Side-chain changes in a minibinder against a TY-Chap domain protein

The target is the TY-Chap central domain-containing protein from Fimbriimonas ginsengisoli.

Target sequence: MMTKGEIYTTYLLDEGYRPKTDEDGDIVFKYEGMTYILFVAEKDPEYFRLAKFLDAEGCDQTAAMVTCNDVNRQYKAAKATWKNDTIVVSVELFFGEISQFIPVFPRLLDIVDQVSREISDKLGN

Starting minibinder: GRVLAEYIDPDGNLQKLTSLGNVYNLAKKIIKEGNFPKEVTQEVLDIFKERMPYKEKMIEDLEKILAQ

Here is the predicted structure of the unmutated complex.
């Protein structure tokens, strides 16, 4: 039986990504020049979280929070949150069996990318 | 974008990091290879403690490297 990390790594390799596992057990990879983190959370077998971290230093906090709220209202499955001059854009879902992420992963990745670009555009980055 | 960290790599090239993803990737290189100046390692550690505090093992590893 494959672990969650093995399922993720095998899928990403098969799709042509170059995943690497970090010291906390999470998987990092590049997509269109940008870095994404796929959080493994082996102890939470149904939970899926794919994220990208945006630097928001120098952005007005209220504007950043409003922008996060706007994209949260607009996109399916996405969550954008501000903390400590950082915006985390993630898709967070539960699957009945974790391998069910596979048919929707390209869409989930595209959502994180689109939300990240919209936030950067609105905040003048 | 904004330069978050910078260093001179072993080939003599100035590397300017303008995204948190690139800082994260540099942290992985520092931990794996260990051939980086302590000043850039400290910059990366400070960023992790502020913005990625849940990456506890990477923070611990960066701290051990600085203590060498």
């Amino acid at each position: 039986m494959m672990t969650k990390g093995e399922i993720y790594t095998t899928y990403l390799l098969d799709e042509g990504y170059r995943p690497k596992t970090d010291e906390d057990g999470d998987i990092v990879f590049k997509y269109e020049g940008m870095t994404y983190i796929l959080f493994v959370a082996e102890k939470d077998p149904e939970y899926f979280r794919l994220a990208k971290f945006l630097d928001a230093e120098g952005c007005d906090q209220t504007a950043a929070m409003v922008t996060c709220n706007d994209v949260n209202r607009q996109y399916k499955a996405a969550k954008a949150t501000w903390k400590n001059d950082t915006i985390v854009v993630s898709v967070e879902l539960f699957f009945g069996e974790i391998s069910q992420f596979i048919p929707v992963f390209p869409r989930l990745l595209d959502i994180v990318d689109q939300v990240s670009r919209e936030i950067s555009d609105k905040l003048g980055n | 974008g904004r330069v978050l960290a910078e260093y001179i790599d072993p080939d003599g090239n100035l590397q300017k990091l303008t995204s948190l993803g690139n800082v994260y990737n540099l942290a992985k290189k520092i931990i794996k290879e260990g051939n980086f100046p302590k000043e850039v390692t400290q910059e990366v550690l400070d960023i992790f403690k502020e913005r990625m505090p849940y990456k506890e093992k990477m923070i611990e590893d960066l701290e051990k490297i600085l203590a060498q």

All structures and outcomes here were computed, and none was checked by experiment.

The first step changed the binder's Arg51 to Tyr, and the predicted effect was negative. From the second helix, the arginine had formed salt bridges with the target's Asp55 and Glu57, hydrogen bonded to the backbone of Asp85 and rested against Thr86. The variant could not be placed reliably, probably because a neutral ring cannot replace a long, positive side chain between two carboxylates. Arg51 stayed.

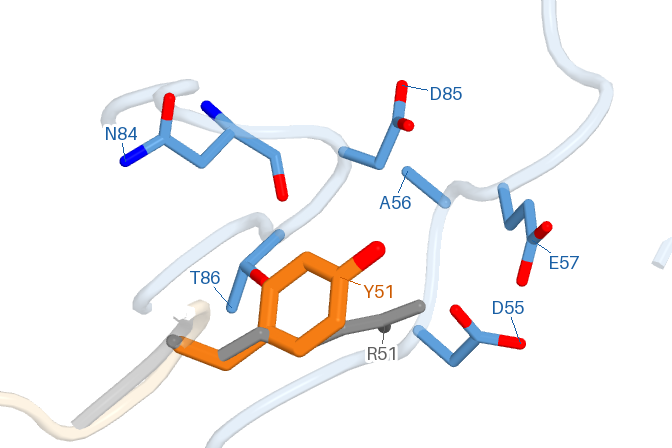
Arg51 to Tyr, overlaid on the earlier pose near the target's Asp55, Glu57 and Asp85, with the old side chain gray, the new one orange and target residues blue. The close-ups each come from a single predicted structure, whose polar contacts are dashed; the description keeps to bonds found in a majority of the models.

Changing the binder's Arg51 to His and Tyr54 to Asp together scored below the starting design. Histidine is shorter than arginine and mostly neutral, while aspartate put a charge where a ring had lain against the target's Phe39 and Phe53. No dependable pose emerged, and either change could have been responsible. Both were dropped.

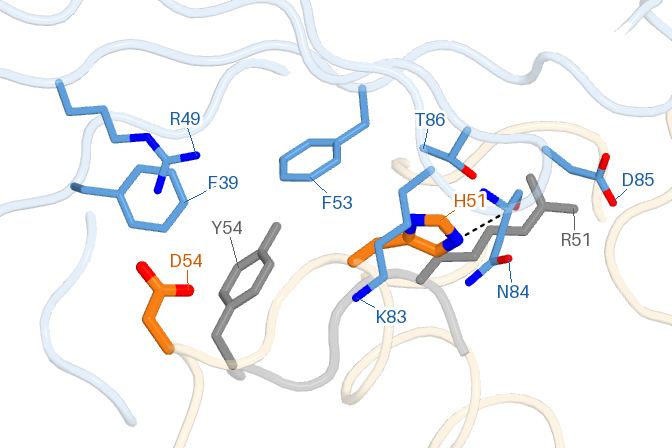
Arg51 to His and Tyr54 to Asp, with the target's Phe39, Phe53, Asp85 and Thr86.

Glu56 to Lys, in the binder's third helix, scored about level with the starting design and was not kept. Both residues hydrogen bonded to the target's Asp24 through their own backbone, which may be why reversing the charge mattered so little.

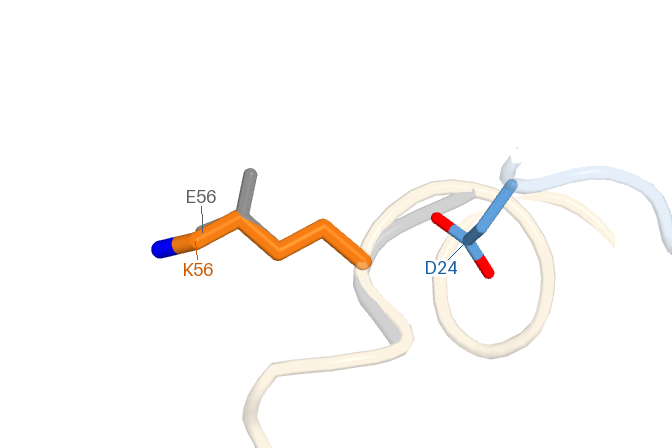
Glu56 to Lys beside the target's Asp24.

The next step paired Asn25 to Asp with Tyr54 to Asn in the binder, and it scored far above the starting design. On the first helix, Asn25 had hydrogen bonded to the target's Thr35, whereas Asp25 formed a salt bridge with its Lys30. Asn54 gave up the tyrosine's aromatic packing and only grazed the target's Asp24, Phe39 and Arg49. Elsewhere, the binder's Arg2 gained a salt bridge with the target's Glu57, and its Leu20 reached the target's Leu54. The new charge pair at position 25 is a plausible contributor, but neither change was tried alone. Both were carried forward in the best design so far.

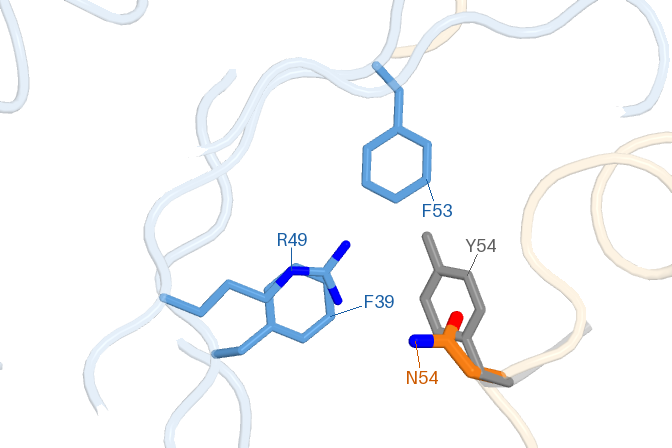
Tyr54 to Asn, with the target's Phe39, Arg49 and Phe53.

With the binder's Glu56 changed to Leu, the predicted effect was neutral. The backbone hydrogen bond to the target's Asp24 survived again. Acidic, basic and hydrophobic residues had now performed alike here, suggesting that the side chain contributed little. Glu56 was retained.

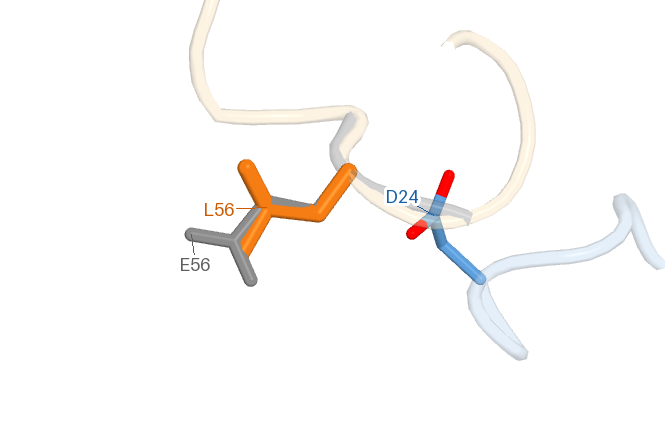
Glu56 to Leu next to the target's Asp24.

Ile31 to Arg and Arg51 to Asn, made together in the binder, were predicted to destabilize the complex greatly. Ile31 had leaned on the target's Glu23, so an arginine might have found a partner there, but the short, neutral Asn51 could not reproduce the salt bridges to the target's Asp55 and Glu57. The binder's placement became uncertain, and the pair was rejected without revealing the effect of Arg31 itself.

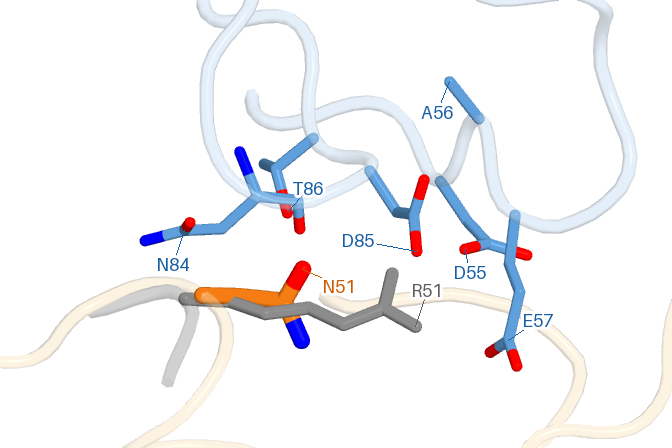
Arg51 to Asn, superimposed on the earlier pose by the target's Asp55, Glu57 and Asp85.

Lys28 to Glu, on the binder's first helix, was computed to be favorable. The lysine had hydrogen bonded to the backbone of the target's Thr21 and touched its Val28. The glutamate lay against the target's Asp22, close to the like charges of both Asp22 and Glu23, so its own contacts do not explain the gain. The benefit may have been indirect, since the binder's Asp25 added a hydrogen bond to the target's Thr35 and its Lys32 took over the bond to Thr21. Glu28 joined the best design so far.

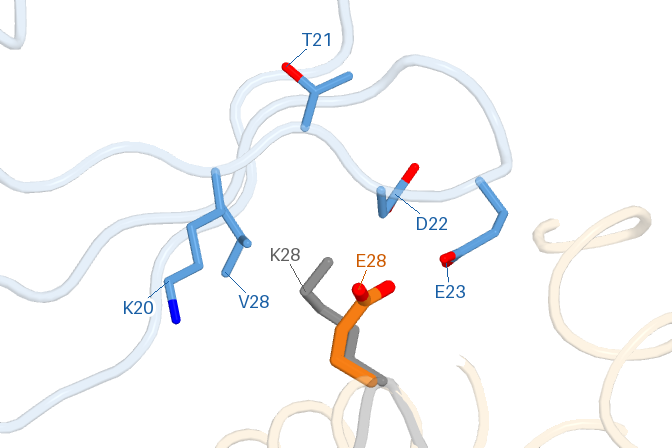
Lys28 to Glu among the target's Thr21, Asp22, Glu23 and Val28.

Shortening Leu4 to Val in the binder's first strand gave what was expected to be a weaker binder. Valine still touched the target's Asp55, but the two hydrogen bonds just gained by the binder's Asp25 and Lys32 disappeared. The smaller, beta-branched residue may have subtly altered how the binder sat. Leu4 was kept.

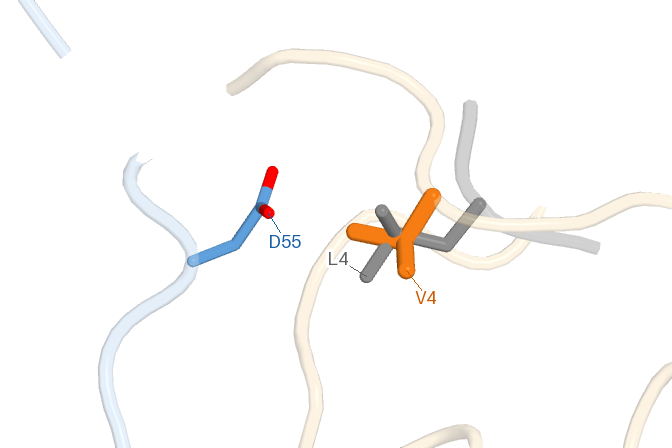
Leu4 to Val against the target's Asp55.

The binder's Asn54 to His and Lys55 to Val, taken together, scored far below the best design so far. Asn54 had made only a glancing contact with the target's Asp24, but Lys55, in the same loop, had formed salt bridges with its Asp22, Asp24 and Asp26. Valine offers that acidic cluster neither charge nor reach, making it the likelier culprit, although it was not tested alone. The variant had no reliable binding position and was discarded.

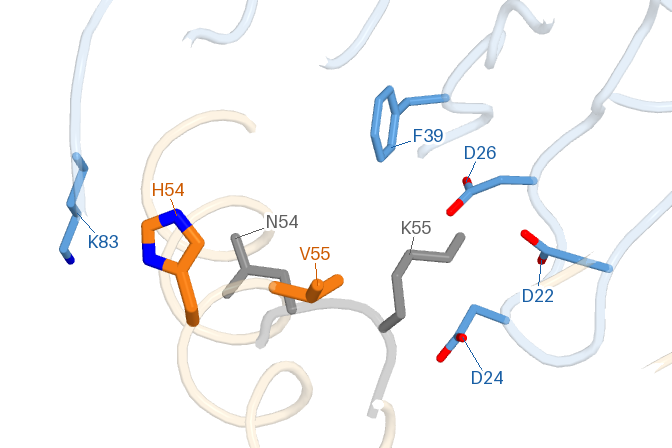
Asn54 to His and Lys55 to Val, overlaid on the earlier pose with the target's Asp22, Asp24, Asp26 and Phe39.

Asp61 to Ser, in the binder's third helix, left the predicted stability about unchanged. It removed a negative charge near the target's Glu23, which the serine only brushed, while the binder's Lys32 lost its bond to the target's Thr21. Relieving this apparent repulsion brought no net gain, so Asp61 remained.

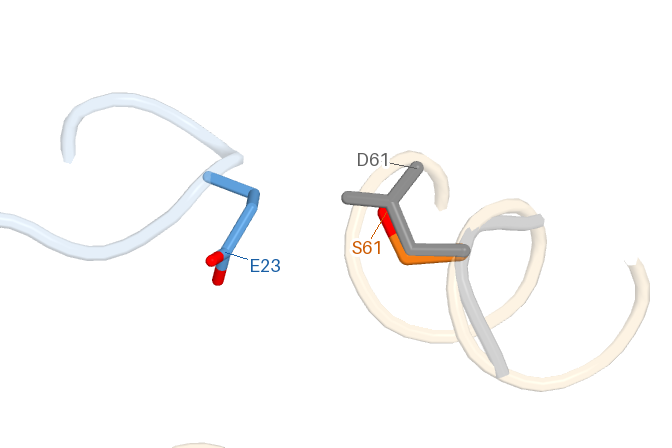
Asp61 to Ser near the target's Glu23.

Changing the binder's Arg51 to Met was computed to be unfavorable. The pose shifted, and the methionine settled against the target's Thr81, Trp82, Lys83, Thr86 and Val88, with no salt bridges. The binder's Ser19 and Val23 found new contacts, but its Arg2 and Leu4 lost theirs with the target's Asp55. A long, flexible side chain without charge apparently could not hold the original arrangement, and the change was dropped.

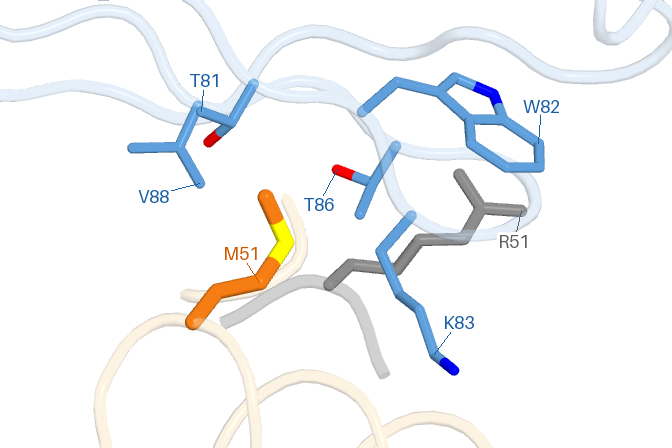
Arg51 to Met, with the old binder laid onto the new pose by the target's Thr81, Trp82, Lys83, Thr86 and Val88.

For the binder's Arg2 to Lys combined with Lys55 to Phe, the predicted effect was strongly negative. Arg2 had been forming salt bridges with the target's Asp55 and Glu57, and lysine at least preserved its charge. Phenylalanine, however, removed the positive partner of the target's Asp22, Asp24 and Asp26. As with the earlier pair that replaced Lys55, no trustworthy pose was found, which points toward that lysine without clearing the change at position 2. Neither was kept.

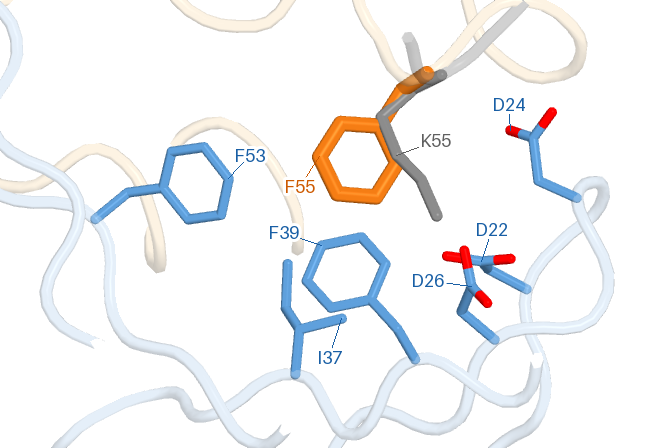
Lys55 to Phe, placed on the earlier pose near the target's Asp22, Asp24 and Asp26.

Another step changed the binder's Ile31 to Val and Arg51 to Gln, and the result was expected to be a much weaker binder. Valine trimmed the side chain touching the target's Glu23. Glutamine can donate hydrogen bonds but has no charge to offer the target's Asp55 and Glu57. The complex could not be modelled with confidence, which fits the other losses of Arg51, though Val31 may have contributed. Both original residues stayed.

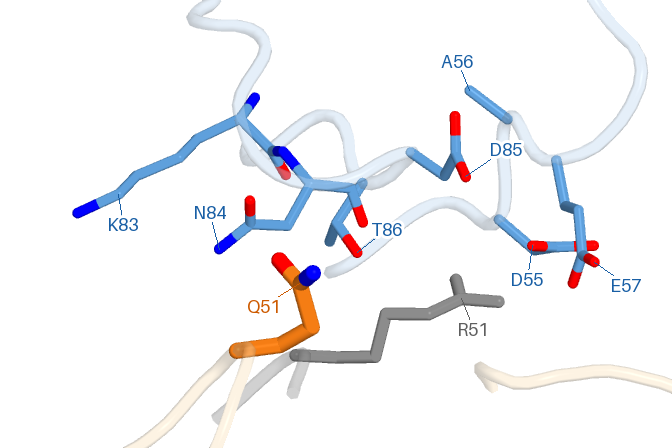
Arg51 to Gln, overlaid on the earlier pose with the target's Asp55, Glu57, Asp85 and Thr86.

Lys32 to Arg, on the binder's first helix, scored about the same as the best design so far and was not adopted. Either side chain donated a hydrogen bond to the backbone of the target's Thr21, and the larger guanidinium group found nothing extra.

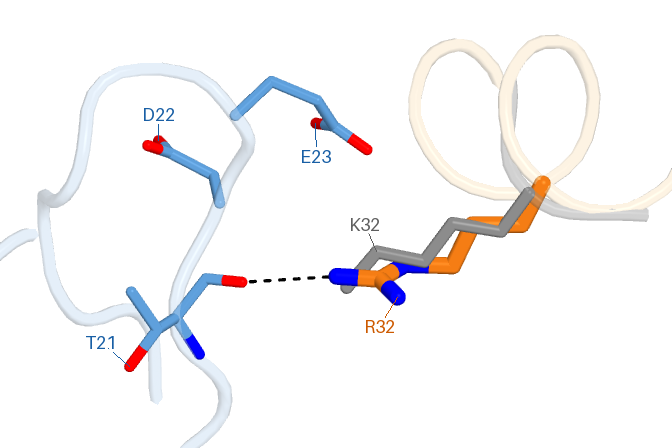
Lys32 to Arg beside the target's Thr21, Asp22 and Glu23.

The binder's Lys57 to Arg was computed to be neutral. Both residues lay along the target's Glu23 and Asp24 and bonded to Asp24 through their backbone. Neither formed a salt bridge, so the type of positive group seemed to matter little. Lys57 stayed.

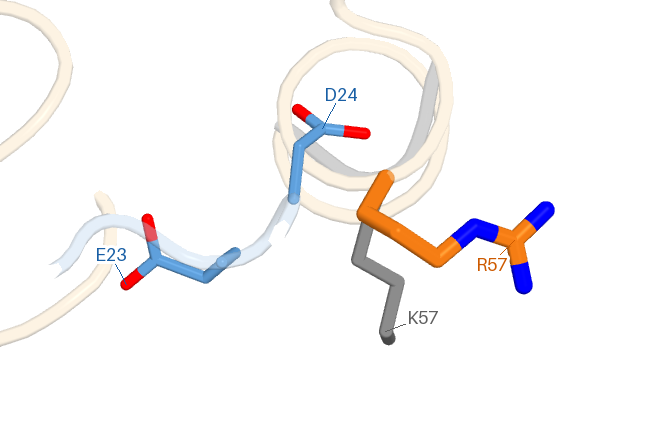
Lys57 to Arg alongside the target's Glu23 and Asp24.

Changing the binder's Glu28 to Arg was predicted to stabilize the complex. The glutamate had sat near the target's acidic Asp22 and Glu23, while the arginine lay against its Lys20 and Val28. Elsewhere, the binder's Arg2, Lys32 and Lys55 lost their respective bonds to the target's Asp55, Thr21 and Asp24. Relief of repulsion may have helped, but charge alone cannot be the explanation, because glutamate had outscored lysine here. Arginine's long chain and flat end may simply have fitted this surface better. Arg28 became part of the best design so far.

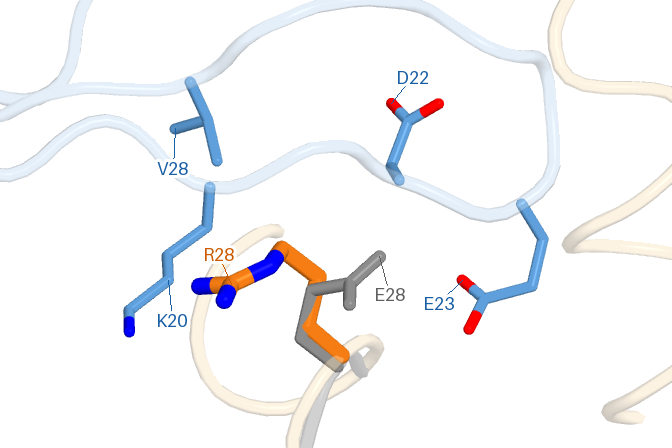
Glu28 to Arg, with the target's Lys20, Asp22, Glu23 and Val28.

Leu20 to Lys, on the binder's first helix, was computed to be highly unfavorable. The leucine had nestled against the target's Phe53, Leu54 and Asp55, and without it the binder had no well-defined position. Despite the nearby aspartate, this spot seems to need hydrophobic packing, and burying a charge there would be costly. Leu20 was retained.

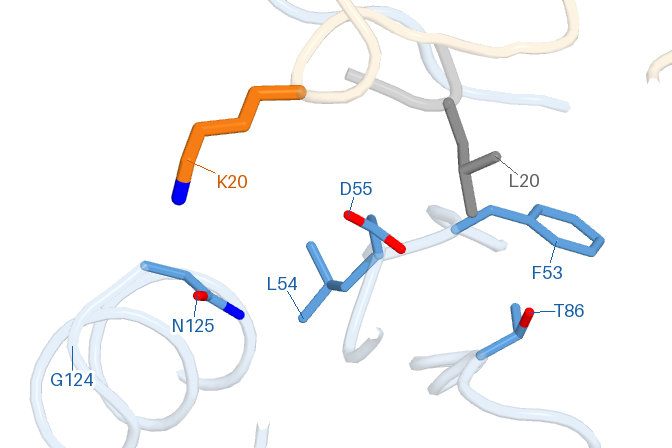
Leu20 to Lys, superimposed on the earlier pose by the target's Phe53, Leu54 and Asp55.

The binder's Arg51 to Lys scored below the best design so far. Lysine kept the salt bridge to the target's Asp55 and the bond to the Asp85 backbone, and added a hydrogen bond to Thr86. However, it missed the target's Glu57, and the binder's Glu50 lost its backbone bond to the target's Asn84. Arginine's broader, forked end probably engages both carboxylates in a way that a single amino group could not, so Arg51 stayed.

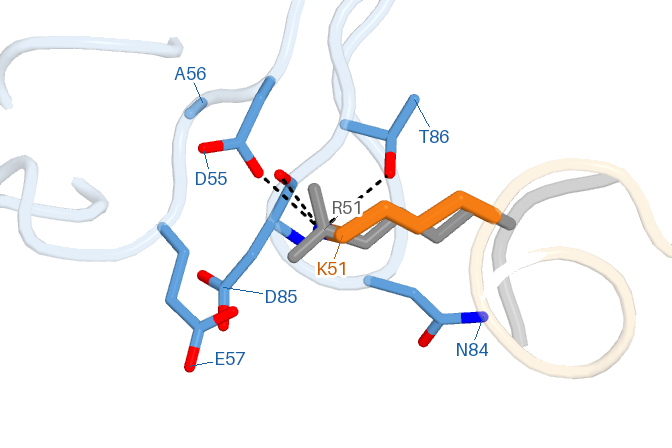
Arg51 to Lys among the target's Asp55, Glu57, Asn84, Asp85 and Thr86.

The best design overall carried Asn25 to Asp, Lys28 to Arg and Tyr54 to Asn. It had a confidently modelled interface and was expected to be a much stronger binder than the starting design.

Final minibinder: GRVLAEYIDPDGNLQKLTSLGNVYDLARKIIKEGNFPKEVTQEVLDIFKERMPNKEKMIEDLEKILAQ

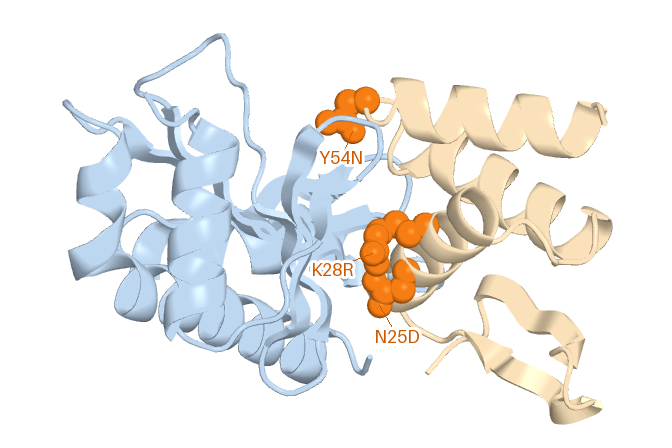
The final complex, with the target pale blue, the binder pale orange and the side chains that differ from the start as orange spheres.

For this target, the predictions favor positive side chains at two acidic patches, along with hydrophobic packing. Binder position 51 wants arginine to span the target's Asp55 and Glu57, and even lysine fell short. Lysine at position 55 suits the target's Asp22 and Asp26, although that evidence came from paired changes. Position 20 favors leucine against the target's Phe53 and Leu54, and position 4 prefers leucine to valine. The binder's Tyr24, Met52 and Met58 also lined the interface but were never varied.

The predictions also favor arginine at binder position 28, over the target's Lys20 and Val28, and the combination of a small Asn54 with Asp25 facing the target's Lys30. Binder positions 32, 56, 57 and 61 tolerated the substitutions tried but gained nothing. The changes to avoid are replacing Arg51, putting a hydrophobic residue in place of Lys55, shortening Leu4 and introducing a charge at position 20.